User: The target is translation initiation factor IF-1 from Silvanigrellales: MSREDLLSVEGTVTNVFAGGKYSVSLKTGQTISAKISGRMRKFQISVIIGDKVTVGLSPYDVSHGLIISREKLSARGR

The starting nanobody is: QVQLQESGGGLVQPGGSLRLSCAASGFTSDISEIRWYRQAPGEEREFVAFIVPLLNLINYADSVKGRFTISRDNGKNTLYLQMNSLKPEDTAVYFCVAFLRSGTKSWGQGTQVTVSS

Computed backbone of the complex, before any changes:
């Protein structure tokens, strides 16, 4: 699979499950299942319900996603 | 196996409109994503737009946003690309491509779009 084939979508974490699985809700109203990327896990970056995330999807199988980044719009820890 | 057939291409003046069709047949339930690509002579194939039916997700290349719209026939296996405000730089062969859950791609044969004064 080439990098040009990879899908990148934005969504919001709506649920956290055992085994490092997450539900991510898209603007379309659809929900996908995702895990955090190895890079985020290596740096101990976690996500919680409400976090805005970017999810990588294979165009061949969109039922499993990989959270590749977390975006905080306004929070600085206050 | 999935087969794709594009149609609707042609010659149009700048500012004009065309609607392309991508008709899918065969094991269409195996389709995960459908994309539109375009390719001008001597150039690399360029992404235009995609739809992921399961997720109701549609996205466009920046160069066509606001001018091109994907839609689907209700209950049918036909995808449309409405192309408005066409420019000479939109001239290309347009392809639809199905990404299958089996891990392969299925390409249509392409339809020529020519935008010329």
């Amino acid at each position: 699979m080439s990098r040009e084939d990879l899908l990148s979508v934005e969504g919001t974490v709506t649920n956290v499950f055992a085994g490092g699985k997450y539900s991510v809700s898209l603007k379309t109203g659809q929900t996908i299942s995702a895990k955090i990327s190895g890079r985020m896990r290596k740096f101990q970056i976690s996500v919680i319900i409400g976090d805005k995330v970017t999810v990588g999807l294979s165009p061949y199988d969109v039922s499993h996603g990989l959270i590749i980044s977390r975006e905080k719009l306004s929070a600085r820890g206050r | 196996q999935v087969q794709l057939q594009e149609s609707g291409g042609g010659l149009v003046q700048p500012g004009g409109s065309l609607r392309l069709s991508c008709a899918a047949s065969g094991f269409t339930s195996d389709i995960s994503e459908i994309r539109w690509y375009r390719q001008a002579p001597g150039e690399e194939r360029e992404f235009v737009a995609f739809i992921v039916p399961l997720l109701n997700l549609i996205n466009y290349a920046d160069s066509v946003k606001g001018r091109f719209t994907i839609s689907r026939d209700n209950g049918k296996n036909t995808l449309y690309l409405q192309m408005n405000s066409l420019k000479p730089e939109d001239t290309a062969v347009y392809f639809c491509v199905a990404f299958l859950r089996s891990g392969t791609k299925s390409w249509g044969q392409g339809t020529q779009v020519t935008v010329s004064s």

How does it sit?

Reply: All structures and binding outcomes here are model predictions, not assay measurements. Numbering is sequential along each chain, without an antibody scheme.

The binder's CDR2 covers a hydrophobic patch formed by target Leu7, Val9, Leu26, Ile32 and Val62. CDR1 and CDR3 meet target Pro59 and Tyr60, while binder Arg35 and Lys105 form salt bridges with target Asp5. Each step modifies the parent, the best design so far.

User: Which way does binding move with Ser32 to Val, Leu55 to Tyr and Leu57 to Tyr?

Reply: Sharply downward, by prediction. In the parent, Ser32 hydrogen-bonds to target Pro59's backbone, and both leucines lie on the hydrophobic patch. The variant has no reliable pose, so no single substitution can be blamed.

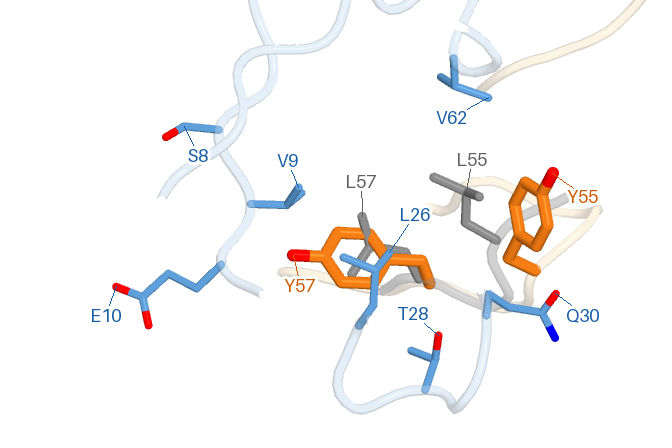
Leu55 to Tyr and Leu57 to Tyr on the parent's pose near target Val9 and Leu26, with old side chains gray, new ones orange and target residues blue. Here and below, any dashes link polar atoms that lie close in one sampled model; the text goes by what most predictions agree on, which may be fewer bonds.

User: What happens to affinity with Glu33 to Asp and Arg35 to Tyr?

Reply: Predicted affinity falls steeply, and the pose becomes uncertain. Asp has less reach than Glu33, which lies against target Leu7 and Pro59, and Tyr lacks the charge that pairs Arg35 with target Asp5.

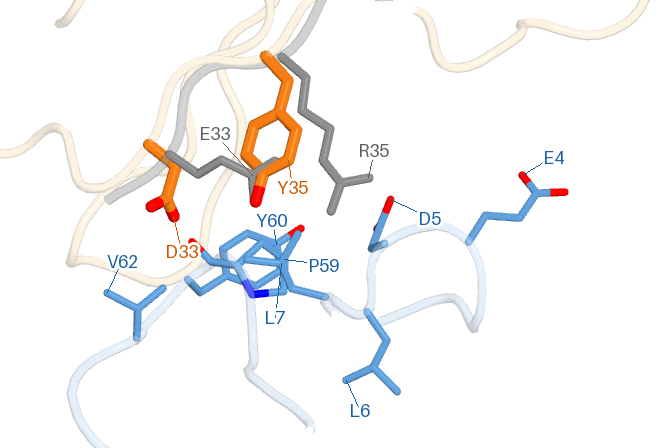
Glu33 to Asp and Arg35 to Tyr on the parent's pose, near target Asp5 and Leu7.

User: How would you categorise Ser32 to Tyr with Phe99 to Trp?

Reply: Strongly affinity-reducing in the model, with no dependable pose. Both parent residues touch target Tyr60, and larger rings may crowd that loop.

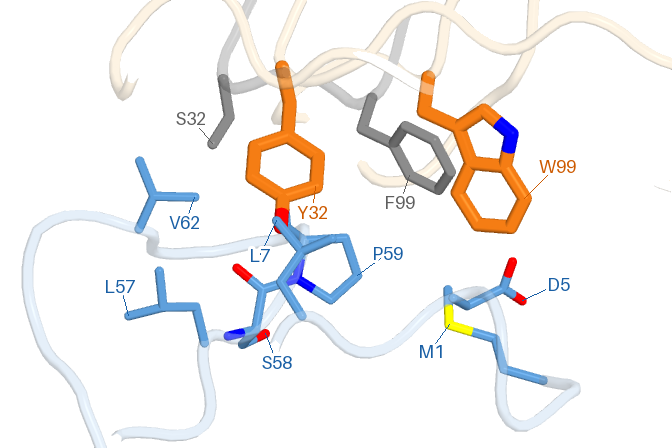
Ser32 to Tyr and Phe99 to Trp near target Asp5 and Pro59.

User: Would Glu33 to Leu with Leu54 to Asn loosen the hold?

Reply: No, the predicted hold is about unchanged, and the parent stays. Leu33 keeps Glu's contacts with target Leu7 and Pro59, suggesting the charge is dispensable. Asn54 gives up target Val62 and only grazes Gln30, while binder Arg35 loses its packing against target Asp5.

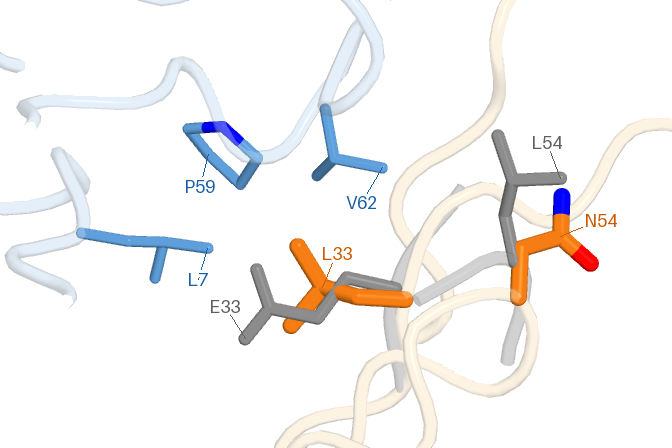
Glu33 to Leu and Leu54 to Asn near target Leu7, Pro59 and Val62.

User: Does Ser32 to Asp with Arg35 to Asn raise binding?

Reply: It doesn't; predicted binding drops heavily, leaving no clear pose. Adding an acid and removing Arg35's positive charge plausibly suits the acidic target Asp5 region poorly.

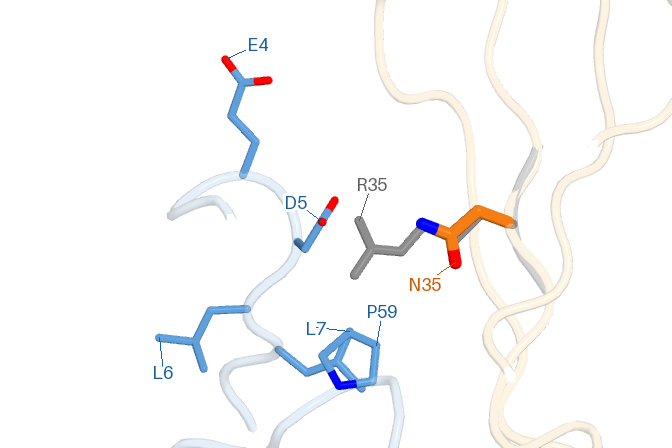
Arg35 to Asn on the parent's pose, near target Glu4 and Asp5.

User: Which direction for Leu55 to Phe with Arg101 to Lys?

Reply: Downward: predicted binding deteriorates, and the placement is doubtful. Leu55 nestles among target Leu26, Ile32 and Val62, whereas Arg101 only brushes target Tyr60 and Asp61. Both substitutions are conservative, and these contacts don't explain the loss.

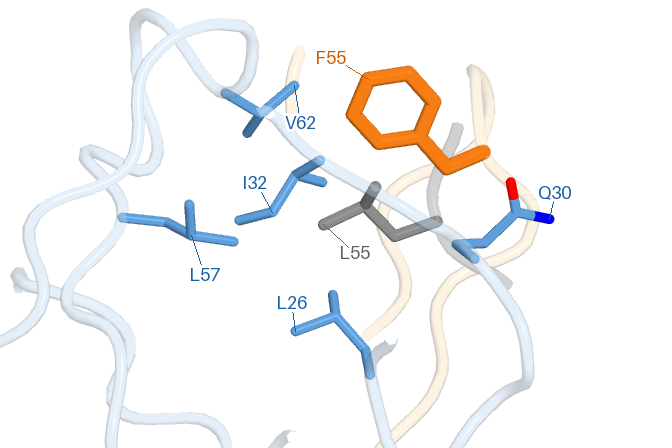
Leu55 to Phe near target Leu26, Ile32 and Val62.

User: What becomes of affinity with Arg35 to Leu, Phe50 to Arg and Leu54 to Ile?

Reply: Computed affinity falls a long way, without a trustworthy pose. Leu35 cannot form a salt bridge with target Asp5, and Arg50 puts a charge where Phe covers target Leu7. Either could outweigh the modest change beside target Val62 at binder position 54.

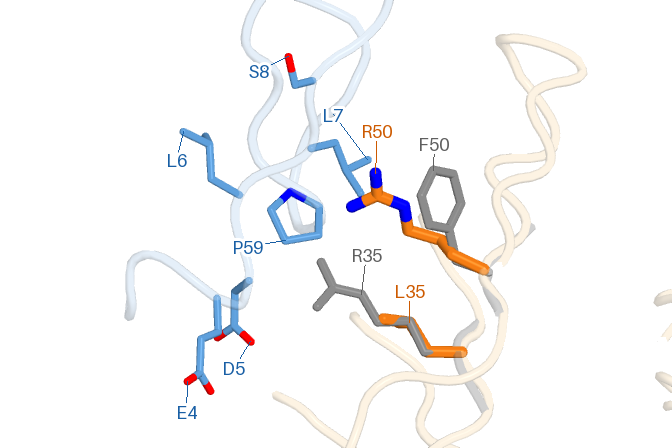
Arg35 to Leu and Phe50 to Arg on the parent's pose, near target Asp5 and Leu7.

User: Where would you class Glu33 to Asp with Phe50 to Tyr?

Reply: As strongly affinity-reducing by prediction, with the pose unresolved. Both parent residues touch target Leu7, and a shorter acid and an added hydroxyl may suit that oily surface poorly.

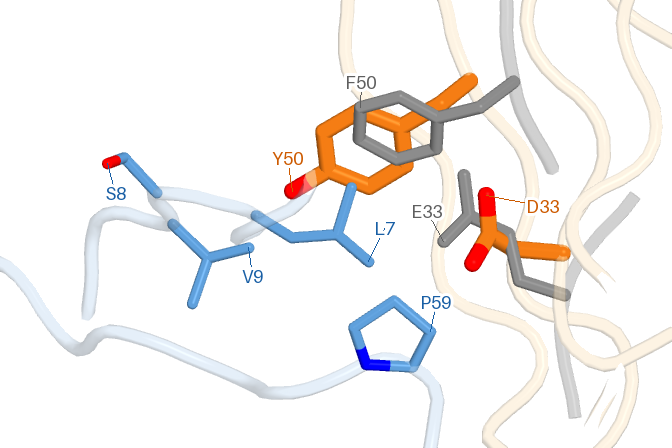
Glu33 to Asp and Phe50 to Tyr near target Leu7 and Pro59.

User: Would Val52 to Ile, Leu57 to Tyr and Gly103 to Met loosen the hold?

Reply: No, they are predicted to tighten it, making this the new parent. Ile52 keeps target Val62 and reaches Leu7. Tyr57 extends beyond target Val9 to Leu26 and Lys27, and hydrogen-bonds to Glu10's backbone. In CDR3, Met103 rests on target Tyr60, which Gly scarcely reaches. Binder Leu54 loses target Val62, but the broader coverage, shared among the substitutions, apparently compensates.

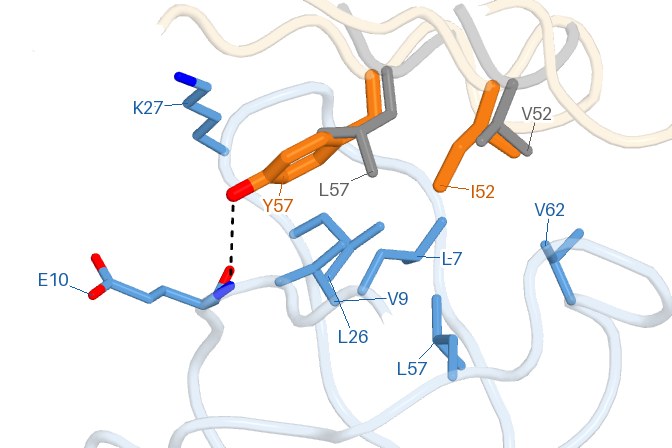
Val52 to Ile and Leu57 to Tyr near target Leu7, Val9, Glu10 and Leu26.

User: Does Glu33 to Ser with Leu55 to Tyr raise binding?

Reply: It does, greatly, in the model, and both carry forward. Ser33 trades contact with target Leu7 for a hydrogen bond to Pro59's backbone. Tyr55 keeps Leu's contacts, adds target Gln30 and hydrogen-bonds to Val62's backbone, so it seems to fill the patch while anchoring its hydroxyl. Binder Ser32 also gains a bond to target Tyr60's backbone.

Both CDR2 tyrosines appear in the first step too, so their value probably depends on the surrounding residues.

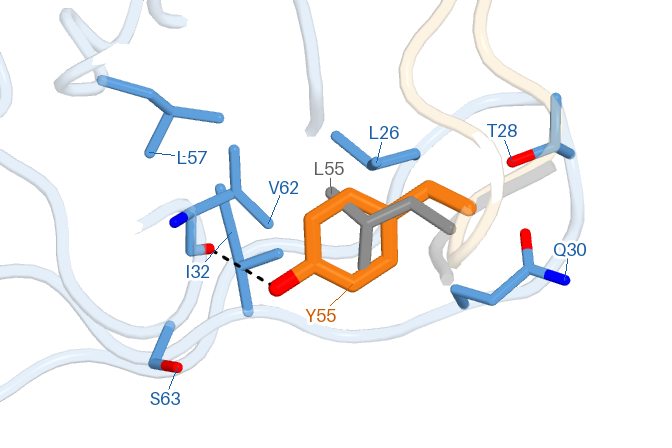
Leu55 to Tyr near target Leu26, Gln30, Ile32 and Val62.

User: Which way does binding go with Ile52 to Val and Tyr55 to Leu?

Reply: Downward, the model predicts. Val52 no longer reaches target Leu7, and Leu55 loses target Gln30 and Val62, including the bond to Val62. Binder Ser33 loses packing on target Pro59. A new bond from binder Arg35 to target Glu4's backbone apparently cannot compensate.

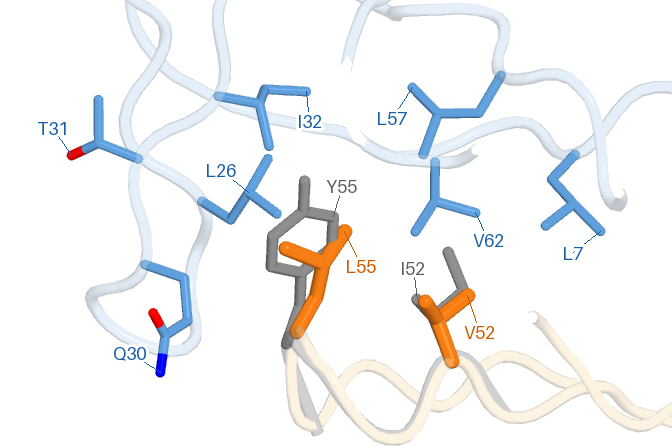
Ile52 to Val and Tyr55 to Leu near target Leu7, Gln30 and Val62.

User: What happens to affinity with Tyr55 to Leu and Tyr57 to Leu?

Reply: Predicted affinity plunges. The leucines still touch the patch, but the hydrogen bonds to the backbones of target Val62 and Glu10 vanish, and binder Ser33 again loses packing. Hydrophobic bulk alone seems a poor replacement for tyrosine here.

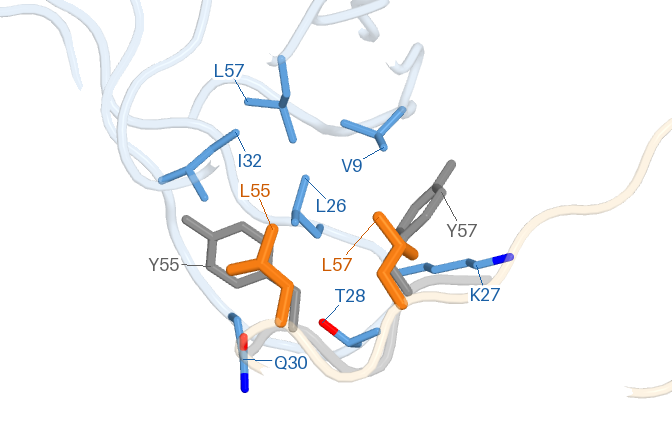
Tyr55 to Leu and Tyr57 to Leu near target Val9, Leu26 and Gln30.

User: How would you categorise Ser32 to Val with Arg35 to Lys?

Reply: Affinity-enhancing by prediction, and this becomes the parent. Val32 exchanges Ser's hydrogen bonds for nonpolar contact with target Pro59, Tyr60 and Val62. Lys35 loses the salt bridge but still touches target Asp5, bonds to its backbone and reaches Leu7. Binder Tyr57 adds target Thr28. The extra packing seems to outweigh the polar losses.

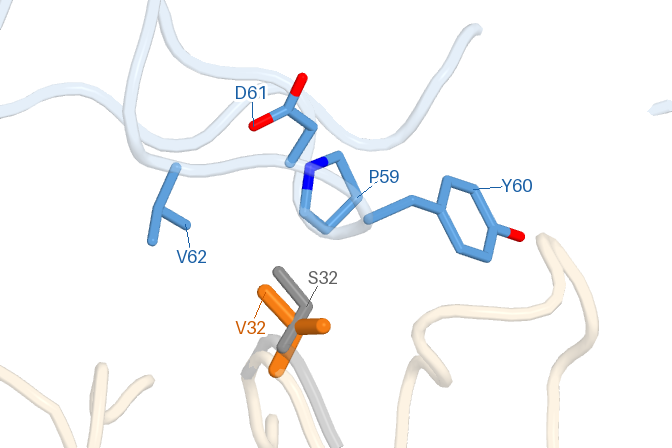
Ser32 to Val near target Pro59, Tyr60 and Val62.

User: Would Asn56 to Gln with Phe99 to Val loosen the hold?

Reply: Yes, the predicted hold loosens greatly, and no convincing pose emerges. Asn56 only skims target Thr28, so the likelier cause is removing Phe99's ring from target Asp5, Pro59 and Tyr60.

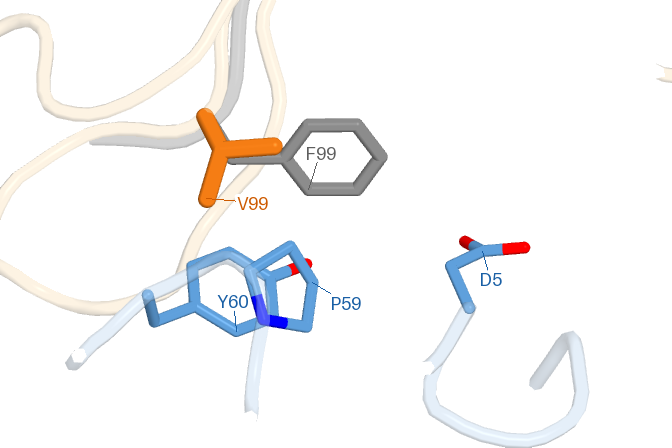
Phe99 to Val on the parent's pose, near target Asp5, Pro59 and Tyr60.

User: Do Tyr55 to Ile, Tyr57 to Trp and Arg101 to Lys raise binding?

Reply: They don't; modelled binding is far lower and the pose uncertain. Arg101 is peripheral, so the loss more plausibly reflects the missing tyrosines, whose shape and hydroxyl neither Ile nor Trp reproduces.

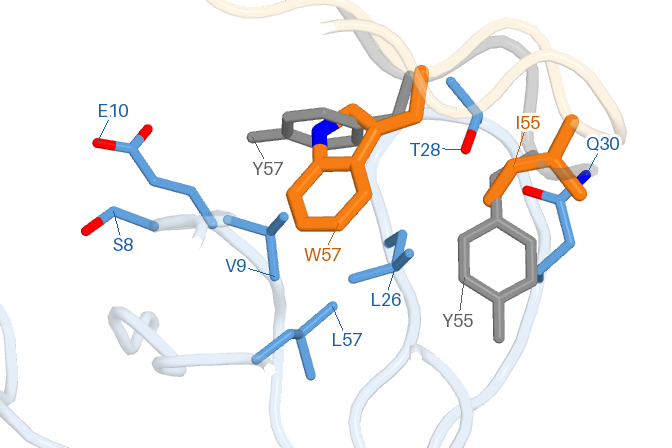
Tyr55 to Ile and Tyr57 to Trp on the parent's pose, near target Val9, Glu10 and Leu26.

User: Which direction for Ile52 to Val with Leu100 to Val?

Reply: Downward in the prediction. Binder position 100 hardly meets target Tyr60 either way, while Val52 again loses target Leu7. That points to Ile's extra carbon being useful.

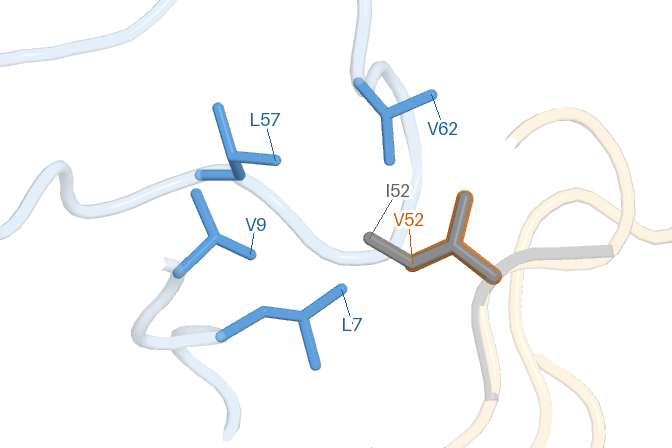
Ile52 to Val near target Leu7 and Val62.

User: What does Ser33 to Asn with Phe50 to Leu do to affinity?

Reply: Predicted affinity falls sharply. Asn33 keeps the bond to target Pro59 but packs against Leu7 instead, and Leu50 keeps target Leu7 while losing Val9. Binder Lys35 loses packing on target Asp5, and binder Tyr37 and Tyr57 lose their bonds to target Asp5 and Glu10, suggesting a wider disturbance.

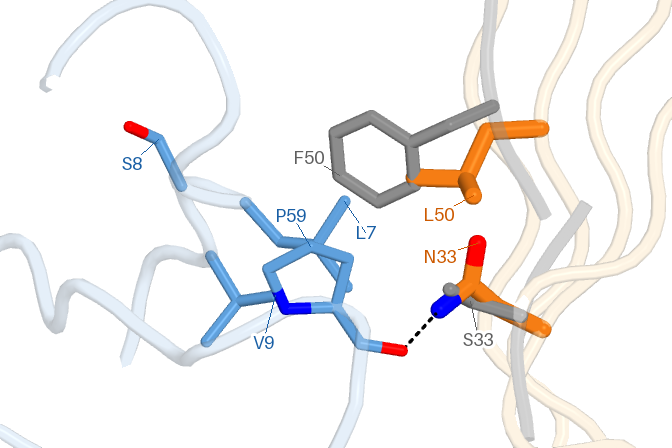
Ser33 to Asn and Phe50 to Leu near target Leu7, Val9 and Pro59.

User: Which design is best overall?

Reply: The one carrying Val32, Ser33, Lys35, Ile52, Tyr55, Tyr57 and Met103. It has a confidently modelled interface and is predicted to bind far better than the start: QVQLQESGGGLVQPGGSLRLSCAASGFTSDIVSIKWYRQAPGEEREFVAFIIPLYNYINYADSVKGRFTISRDNGKNTLYLQMNSLKPEDTAVYFCVAFLRSMTKSWGQGTQVTVSS

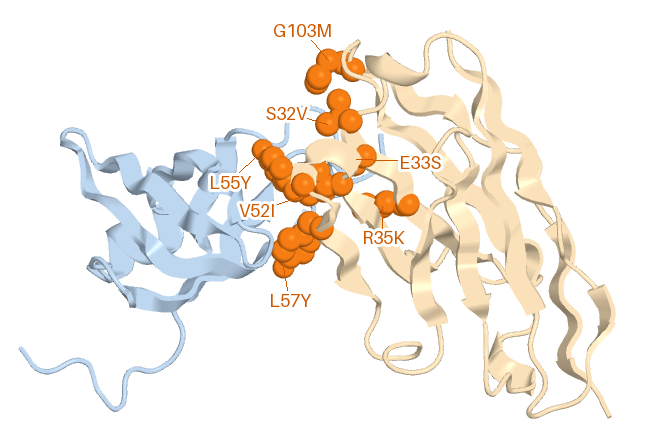
The final complex, with the target pale blue, the binder pale orange and substituted side chains as orange spheres.

User: What does this target want from a binder?

Reply: The predictions favor covering its hydrophobic patch while hydrogen-bonding to nearby backbone. Binder Phe50 and Ile52 cover target Leu7, and tyrosines at 55 and 57 combine broad packing with bonds to target Val62 and Glu10.

Against target Pro59 and Tyr60, they favor compact, nonpolar Val32, a small hydrogen-bonding Ser33, and Phe99 and Met103 for packing. Around target Asp5, they favor binder Lys35 and Lys105, supported by framework Tyr37.

Substitutions always come in groups, so individual credit is tentative. Still, the predictions argue against replacing the CDR2 tyrosines, shortening Ile52, changing Phe50 or Phe99, placing Asp at binder position 32 or 33, or removing the positive charge at 35.